Mutating a nanobody against a transporter-associated domain

The target is a transporter associated domain-containing protein from Eubacteriales, and the sequence used here may be just one domain of it. The site lies almost entirely on beta strands, where a patch of nonpolar side chains adjoins a polar, positively charged stretch. The binder is a nanobody of 116 residues. Every structure and binding outcome here is computed, and none has been measured.

Target sequence: EEDSIIKCEDNSYIVDGKVLIEDISEFLYIDIEDEHIDTIGGWAYAQLDSYPKVNDKFTYKNYEFTILKCNRKRINKLLIKNLSDK

Starting nanobody: EVKLVESGGGLVQPGGSLRLSCAASGSIVSILEMGWYRQTPGKQRDLVADIFIIGFTYYGDSVKGRFTISRDNTKNTVYLQMNSLKPEDTAVYYCYGADENDREYWGQGTQVTVSS

Backbone model:
């Protein structure tokens, strides 16, 4: 619960998969929307072609998402990096 | 059954160094996150350093620049190099691990004492 979004170096963040899409969208100043999915971990899962694996990556808007921790059912931790930075 | 075994604690003078090691054994699944927490009497455990299986690291503010965490995935072993030690680093240091099912494992703790 505490430290659900942790600011790291190089404009990256460690984000718990249970963080709501609404909350992370406000935090990153982007729109992440889905009719059926409420959490960022669930949304990230849906972006992948197959079951998630650690180190899987995808890009959405100006951010790169890397899976730090997962199992077959869910993504537990994401690394989200701002690609727009210098 | 997963076991975490710490070593490397002890007594050191201010400005000194210690290296902690923690080996994980018995895991059927991958240990995706390993790290170190420390605790002084009457306080909650504080994050010291964390490392993910992909190599990404994260440090508590009070130890940045002085401590370095690393892991050897082939040995399931995490290390903490502690340099420029201060009296306020005195604590019991606990090895921590989490597997792909978010099951958490803790070592027995090792005492680090920084004193003149």
């Amino acid at each position: 619960e505490e430290d659900s979004i942790i600011k790291c170096e190089d404009n990256s963040y460690i984000v718990d998969g249970k963080v709501l899409i609404e909350d992370i969208s406000e935090f990153l100043y982007i729109d992440i929307e889905d009719e059926h999915i409420d959490t960022i971990g669930g949304w990230a899962y849906a972006q992948l072609d197959s079951y998630p694996k650690v180190n899987d990556k995808f890009t959405y808007k100006n951010y790169e998402f890397t899976i730090l921790k997962c199992n077959r059912k869910r993504i537990n931790k994401l690394l989200i990096k701002n690609l727009s930075d210098k | 059954e997963v076991k975490l075994v710490e070593s490397g604690g002890g007594l050191v003078q201010p400005g000194g160094s210690l290296r902690l090691s923690c080996a994980a054994s018995g895991s059927i699944v991958s240990i995706l996150e390993m790290g170190w927490y420390r605790q002084t009497p009457g306080k909650q455990r504080d994050l010291v350093a964390d490392i993910f299986i992909i190599g990404f690291t994260y440090y508590g503010d009070s130890v940045k620049g002085r401590f370095t965490i690393s892991r050897d995935n082939t040995k399931n072993t995490v290390y903490l190099q502690m340099n420029s030690l201060k009296p306020e680093d005195t604590a019991v240091y606990y090895c921590y691990g989490a597997d792909e099912n978010d099951r958490e494992y803790w070592g027995q703790g090792t005492q680090v004492t920084v004193s003149s």

Numbering runs sequentially along each chain rather than by an antibody scheme, and all mutations are in the nanobody. In the starting model, its CDR2 residues Phe52, Ile53, Ile54, Phe56 and Tyr58 cover the patch around the target's Ile6, Cys8, Ile14, Val54, Leu68 and Leu79. From CDR1, Leu32 rests on target Val54 and Lys69, and Glu33 forms a salt bridge with that lysine. CDR3 meets the polar stretch at target Lys69, Asn71, Arg74 and Asn76. Each variant is compared with the baseline, the best design up to that point.

Binding after mutating phenylalanine 56 to histidine is predicted to be weaker. The new ring touches target Cys8, Ile14 and Leu79 just as the old one did, but the binder's Ile53 and Ile54 lose contact with target Val54. Histidine is more polar, and probably a poorer partner for such greasy neighbors. The baseline stays.

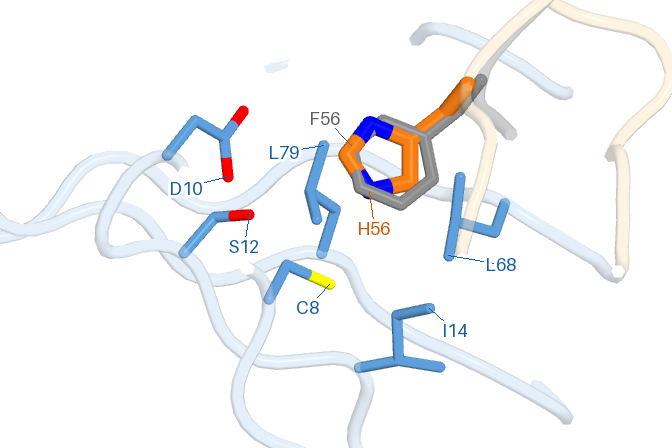
Phenylalanine 56 to histidine near target Cys8, Ile14 and Leu79, with the old side chain gray, the new one orange and target residues blue. Throughout, dashed lines are the polar contacts of just the one model drawn; some don't hold up in repeat predictions, and the text doesn't count them.

Relative to the baseline, threonine 57 to alanine with tyrosine 58 to asparagine seems to strongly disfavor the modelled complex. The variant has no reliable placement on the target. Thr57 made no consistent contact, whereas Tyr58 lay across target Ile6, Cys8 and Ile14. Losing the ring is the likelier cause, though the pair cannot be separated.

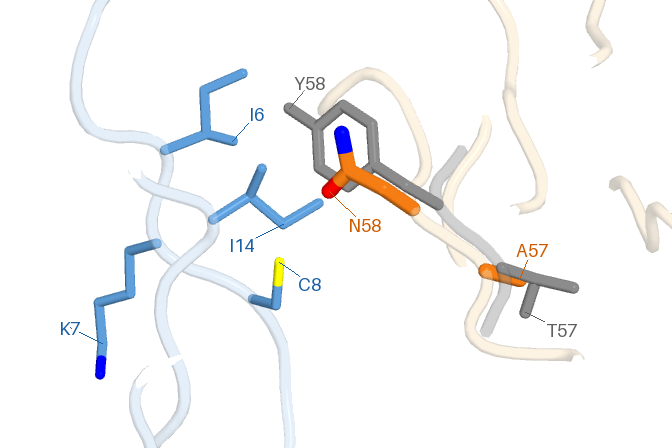
Threonine 57 to alanine and tyrosine 58 to asparagine, with target Ile6, Cys8 and Ile14.

The variant with isoleucine 54 to threonine and aspartate 102 to alanine is a much weaker predicted binder, and its docking is also uncertain. Ile54 sat against target Val54, Asn55 and Leu68, while Asp102 paired with target Lys69 and Arg74 and hydrogen-bonded to Asn76. Two separate parts of the interface change at once, and either could account for the loss.

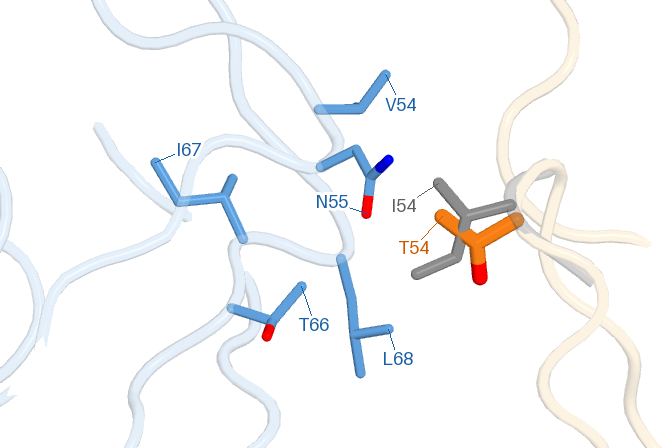
Isoleucine 54 to threonine, laid onto the earlier design's pose, with target Val54, Asn55 and Leu68.

With isoleucine 54 to tryptophan in place, the nanobody is expected to bind worse. It adopts a different pose, in which the tryptophan meets target Ile37, Tyr45 and Ala46 instead of Val54, Asn55 and Leu68. The indole may simply be too large for the spot isoleucine occupies.

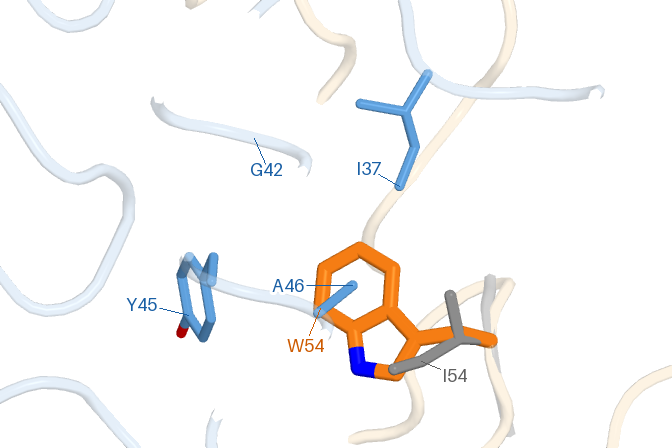
Isoleucine 54 to tryptophan, with the old binder laid onto the new pose, near target Ile37, Tyr45 and Ala46.

Predicted binding after phenylalanine 52 to asparagine and isoleucine 54 to leucine is far weaker, and no convincing arrangement of the complex emerges. Phe52 covered target Ile14, Leu68 and Lys69, and Ile54 shared Leu68 with it. Trading a ring for a small amide looks more disruptive than reshaping an aliphatic side chain, but that is an inference. The starting design remains the baseline.

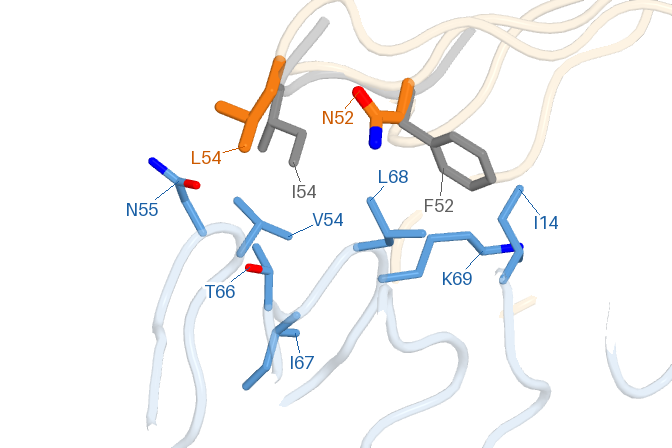
Phenylalanine 52 to asparagine and isoleucine 54 to leucine, laid onto the earlier design's pose, with target Ile14, Val54, Leu68 and Lys69.

Phenylalanine 56 to valine together with asparagine 101 to aspartate seems to favor the modelled complex. Valine keeps target Ile14 and Leu79 and exchanges Cys8 for Leu68. Asn101 only grazed target Asn71, whereas the aspartate hydrogen-bonds to it, and the backbone of binder Glu100 gains a bond to target Asn76. This outweighs the binder's loss of contacts from Ile53 and Ile54 to target Val54, and from Tyr58 to target Cys8. Neither mutation can take sole credit, and both enter the new baseline.

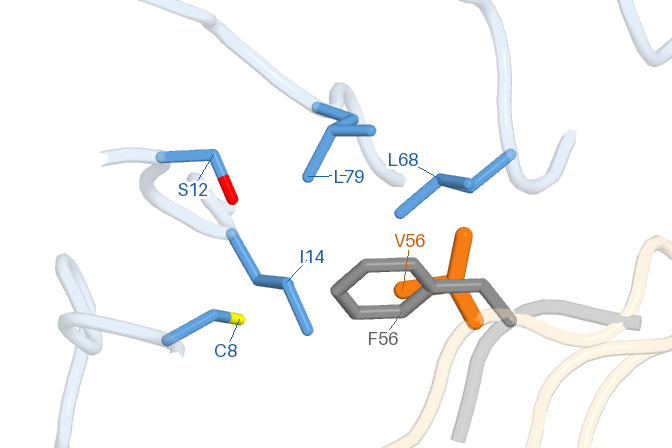
Phenylalanine 56 to valine, with target Cys8, Ile14, Leu68 and Leu79.

As a variant of this baseline, phenylalanine 52 to tyrosine with isoleucine 54 to proline is a weaker predicted binder. Tyrosine holds on to target Ile14, Leu68 and Lys69 but loses Lys77. Proline retains target Asn55 and Leu68 and, like binder Ile53, regains target Val54. The cost may lie in a hydroxyl near nonpolar surface or in proline's constraint on the loop.

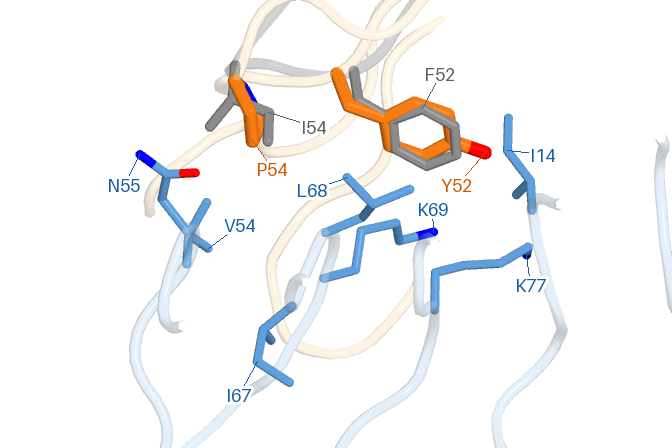
Phenylalanine 52 to tyrosine and isoleucine 54 to proline, with target Ile14, Val54, Leu68 and Lys77.

With isoleucine 28 to threonine, the nanobody is expected to bind about as well as before. Neither side chain at this CDR1 position makes a lasting contact with the target, so the added polarity probably matters little. The baseline keeps isoleucine.

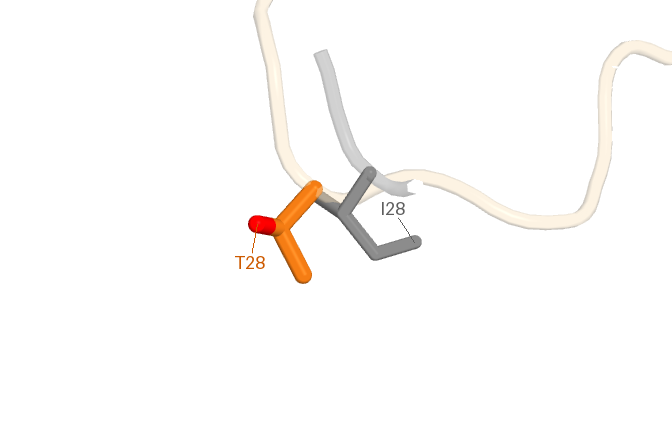
Isoleucine 28 to threonine, with no target residue close enough to be drawn.

Binding after tyrosine 58 to tryptophan and aspartate 101 to tyrosine is computed to be much weaker. Tryptophan touches target Ile6 and Ile14, as tyrosine did. Tyr101 gives up the hydrogen bond to target Asn71 and finds no stable replacement, while the binder's Glu100 and Asp102 rearrange their contacts with the polar stretch. The visible disturbance is in CDR3, but the larger ring at 58 may also contribute.

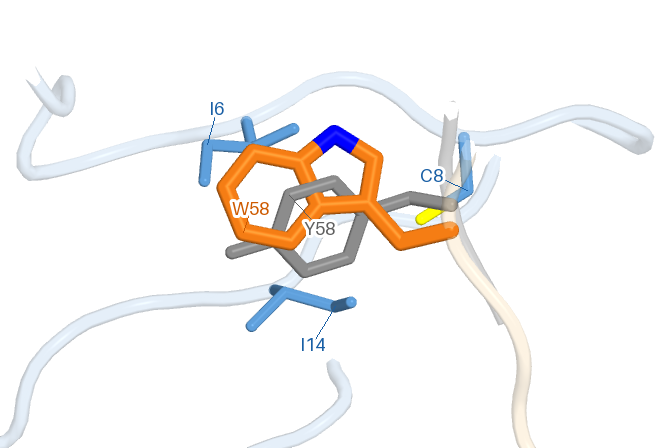
Tyrosine 58 to tryptophan, with target Ile6, Cys8 and Ile14.

Isoleucine 53 to threonine seems to leave predicted complex formation essentially unaffected. Both side chains merely brush target Val54, so there is little packing to lose. The mutation is not carried forward.

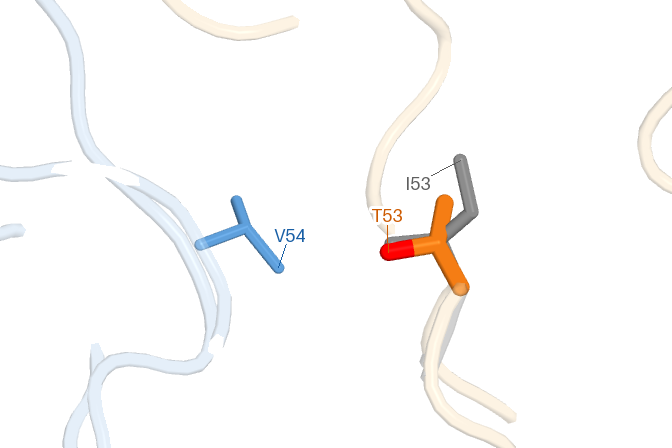
Isoleucine 53 to threonine beside target Val54.

The variant with leucine 32 to tyrosine and glutamate 33 to glutamine is a far weaker predicted binder. Tyrosine still lies on target Val54 and Lys69, but glutamine offers that lysine only a hydrogen bond in place of a salt bridge and packing. Binder Phe52 also loses contact with it. Removing the charge is a plausible cause, although the extra bulk at 32 cannot be excluded.

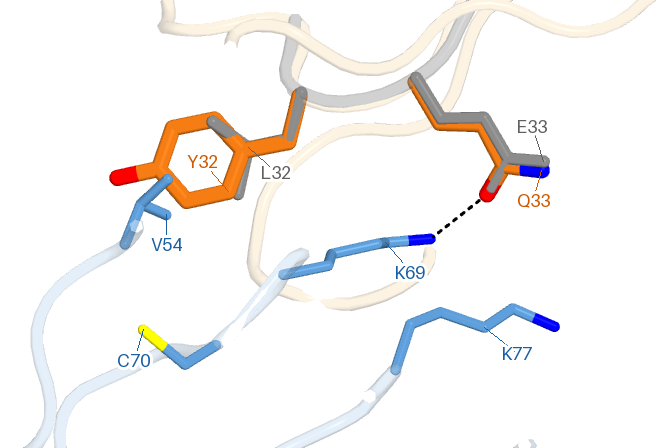
Leucine 32 to tyrosine and glutamate 33 to glutamine, with target Val54, Lys69 and Lys77.

With glutamate 100 to tyrosine in place, the nanobody is expected to bind worse. Glutamate rested against target Asn71 and bonded to Asn76 through its backbone. Tyrosine makes only a backbone bond to Asn71, while binder Asp102 picks up a bond to Asn76. The ring adds no packing of its own, and losing a negative charge near a basic surface may hurt.

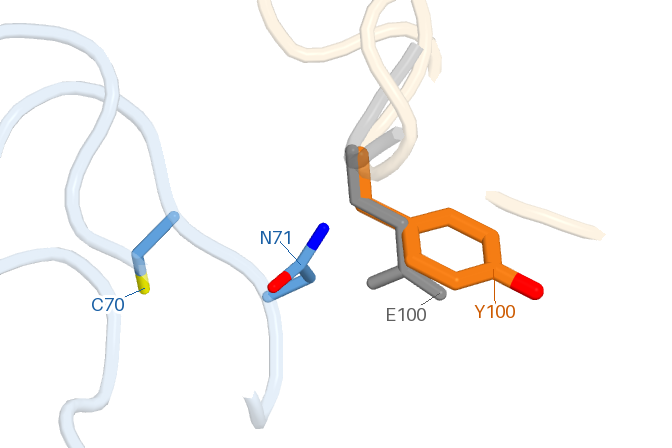
Glutamate 100 to tyrosine, with target Cys70 and Asn71.

Binding after aspartate 102 to leucine is predicted to be stronger. In the baseline, aspartate forms a salt bridge with target Lys69 and touches Asn76. Leucine spreads across target Lys69, Cys70, Asn71, Arg74 and Asn76, and binder Ala98 now reaches Lys69 too. The gain comes despite losing the salt bridge and the contacts of binder Glu100 and Asp101 with the target's asparagines. Lysine and arginine have long hydrocarbon stems, and covering this surface appears to be worth more than an exposed ion pair. Leu102 joins the baseline.

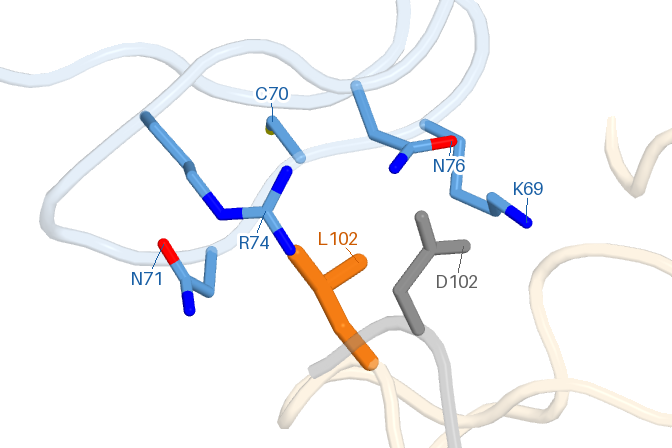
Aspartate 102 to leucine, with target Lys69, Cys70, Asn71, Arg74 and Asn76.

Relative to that baseline, alanine 98 to serine seems to favor the modelled complex. Serine preserves alanine's packing against target Lys69 and adds a hydrogen bond to it. The hydroxyl probably helps by satisfying the lysine's amino group with little extra bulk. Ser98 is carried forward.

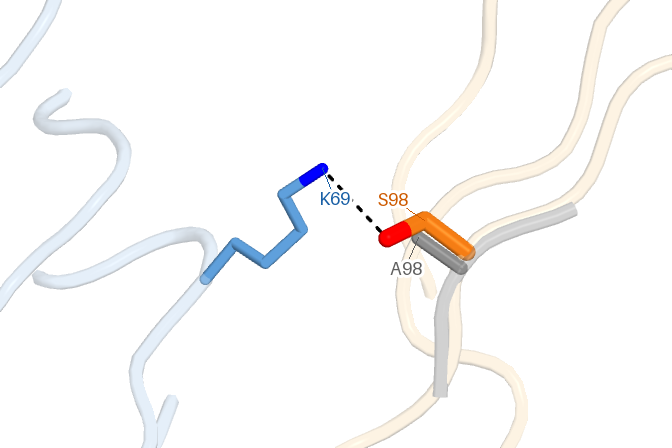
Alanine 98 to serine beside target Lys69.

The variant with tyrosine 58 to phenylalanine and tyrosine 96 to aspartate is a much weaker predicted binder. Either ring at 58 touches target Ile6. Tyr96 only skimmed target Lys69, and aspartate makes no persistent contact. Packing on that lysine shifts from binder Ser98 to Glu33. These small changes do not explain so large a loss.

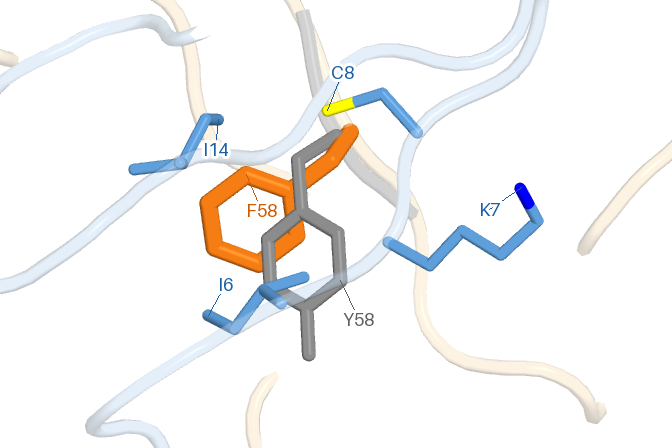
Tyrosine 58 to phenylalanine, with target Ile6, Cys8 and Ile14.

With phenylalanine 52 to methionine, the nanobody is expected to bind worse. Methionine keeps target Leu68 and Lys77 but no longer reaches Ile14. Binder Ser98 loses its packing on target Lys69, and Glu33's new contacts with target Lys69 and Lys77 do not make up the difference. A broad, rigid ring seems to span this surface better than a flexible chain.

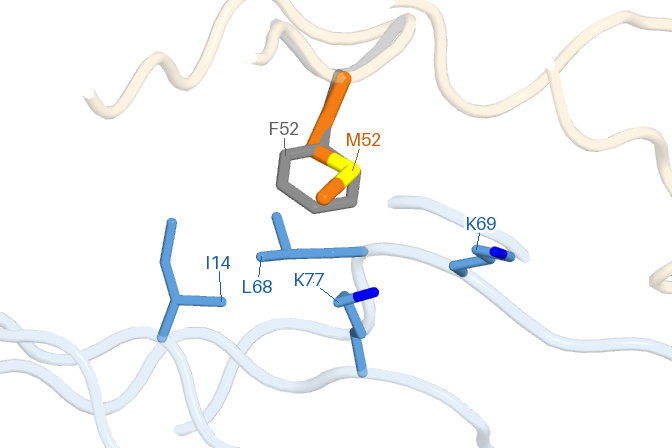
Phenylalanine 52 to methionine, with target Ile14, Leu68, Lys69 and Lys77.

Binding after valine 56 to leucine is computed to be weaker. Both residues contact target Ile14, Leu68 and Leu79, and binder Tyr96 even gains a hydrogen bond to target Lys69. The contacts give no explanation, though valine's compact, beta-branched shape may fit better.

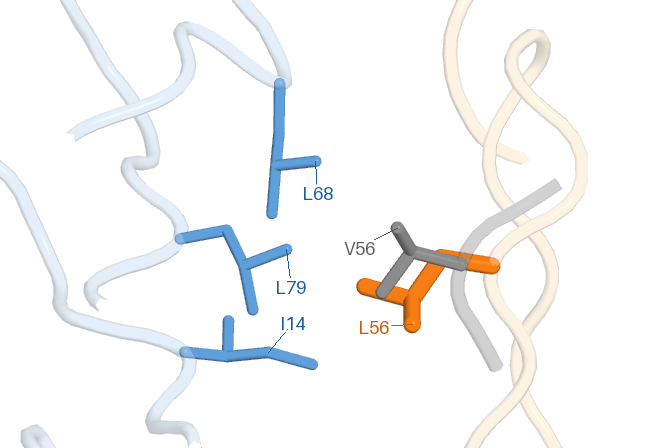
Valine 56 to leucine, with target Ile14, Leu68 and Leu79.

Serine 98 to threonine with leucine 102 to methionine seems to disfavor the modelled complex. Threonine keeps the hydrogen bond to target Lys69 but not the packing, and methionine retains leucine's partners except target Arg74. Either loss could be responsible, and the baseline stands.

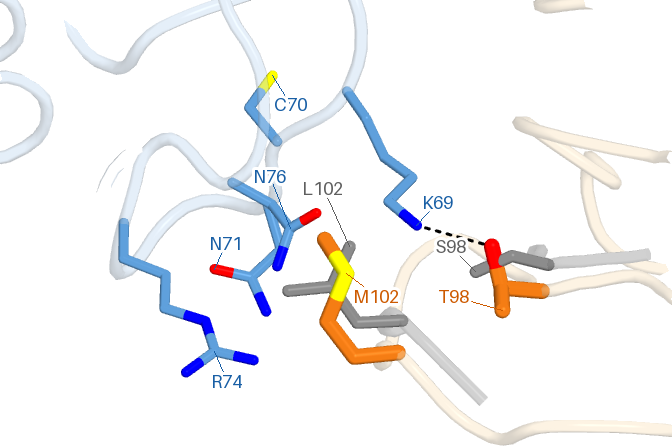
Serine 98 to threonine and leucine 102 to methionine, with target Lys69, Cys70, Asn71, Arg74 and Asn76.

The best design therefore carries phenylalanine 56 to valine, alanine 98 to serine, aspartate 102 to leucine and asparagine 101 to aspartate. It is predicted to bind far better than the starting nanobody, with a confidently modelled interface.

Final nanobody: EVKLVESGGGLVQPGGSLRLSCAASGSIVSILEMGWYRQTPGKQRDLVADIFIIGVTYYGDSVKGRFTISRDNTKNTVYLQMNSLKPEDTAVYYCYGSDEDLREYWGQGTQVTVSS

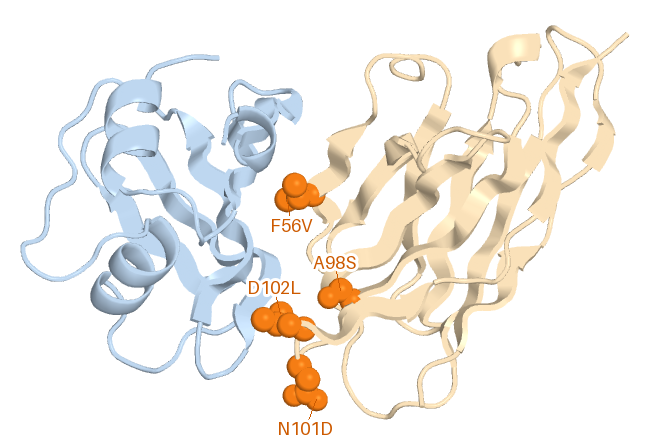
The whole final complex, with the target pale blue, the binder pale orange and side chains that differ from the start as orange spheres.

On the target's nonpolar patch, the predictions favor hydrophobic side chains of well-matched size. The binder's Phe52 spans target Ile14, Leu68 and Lys77, its Ile54 rests on Asn55 and Leu68, its Val56 sits among Ile14, Leu68 and Leu79, and its Tyr58 covers Ile6. Target Lys69 is the hub of the other half, taking packing from binder Leu32, a salt bridge from Glu33 and a hydrogen bond from the small Ser98. At binder position 102, leucine is preferred over aspartate, despite the nearby positive charges. Asp101 stays, although it has lost its hydrogen bond and its own contribution was never isolated, and positions 28 and 53 tolerate threonine.

The predictions argue against methionine at binder position 52, tryptophan at 54, histidine or leucine at 56, and tyrosine at 100. Neutralizing Glu33 or replacing Tyr58 also looks risky, though that evidence comes only from paired mutations.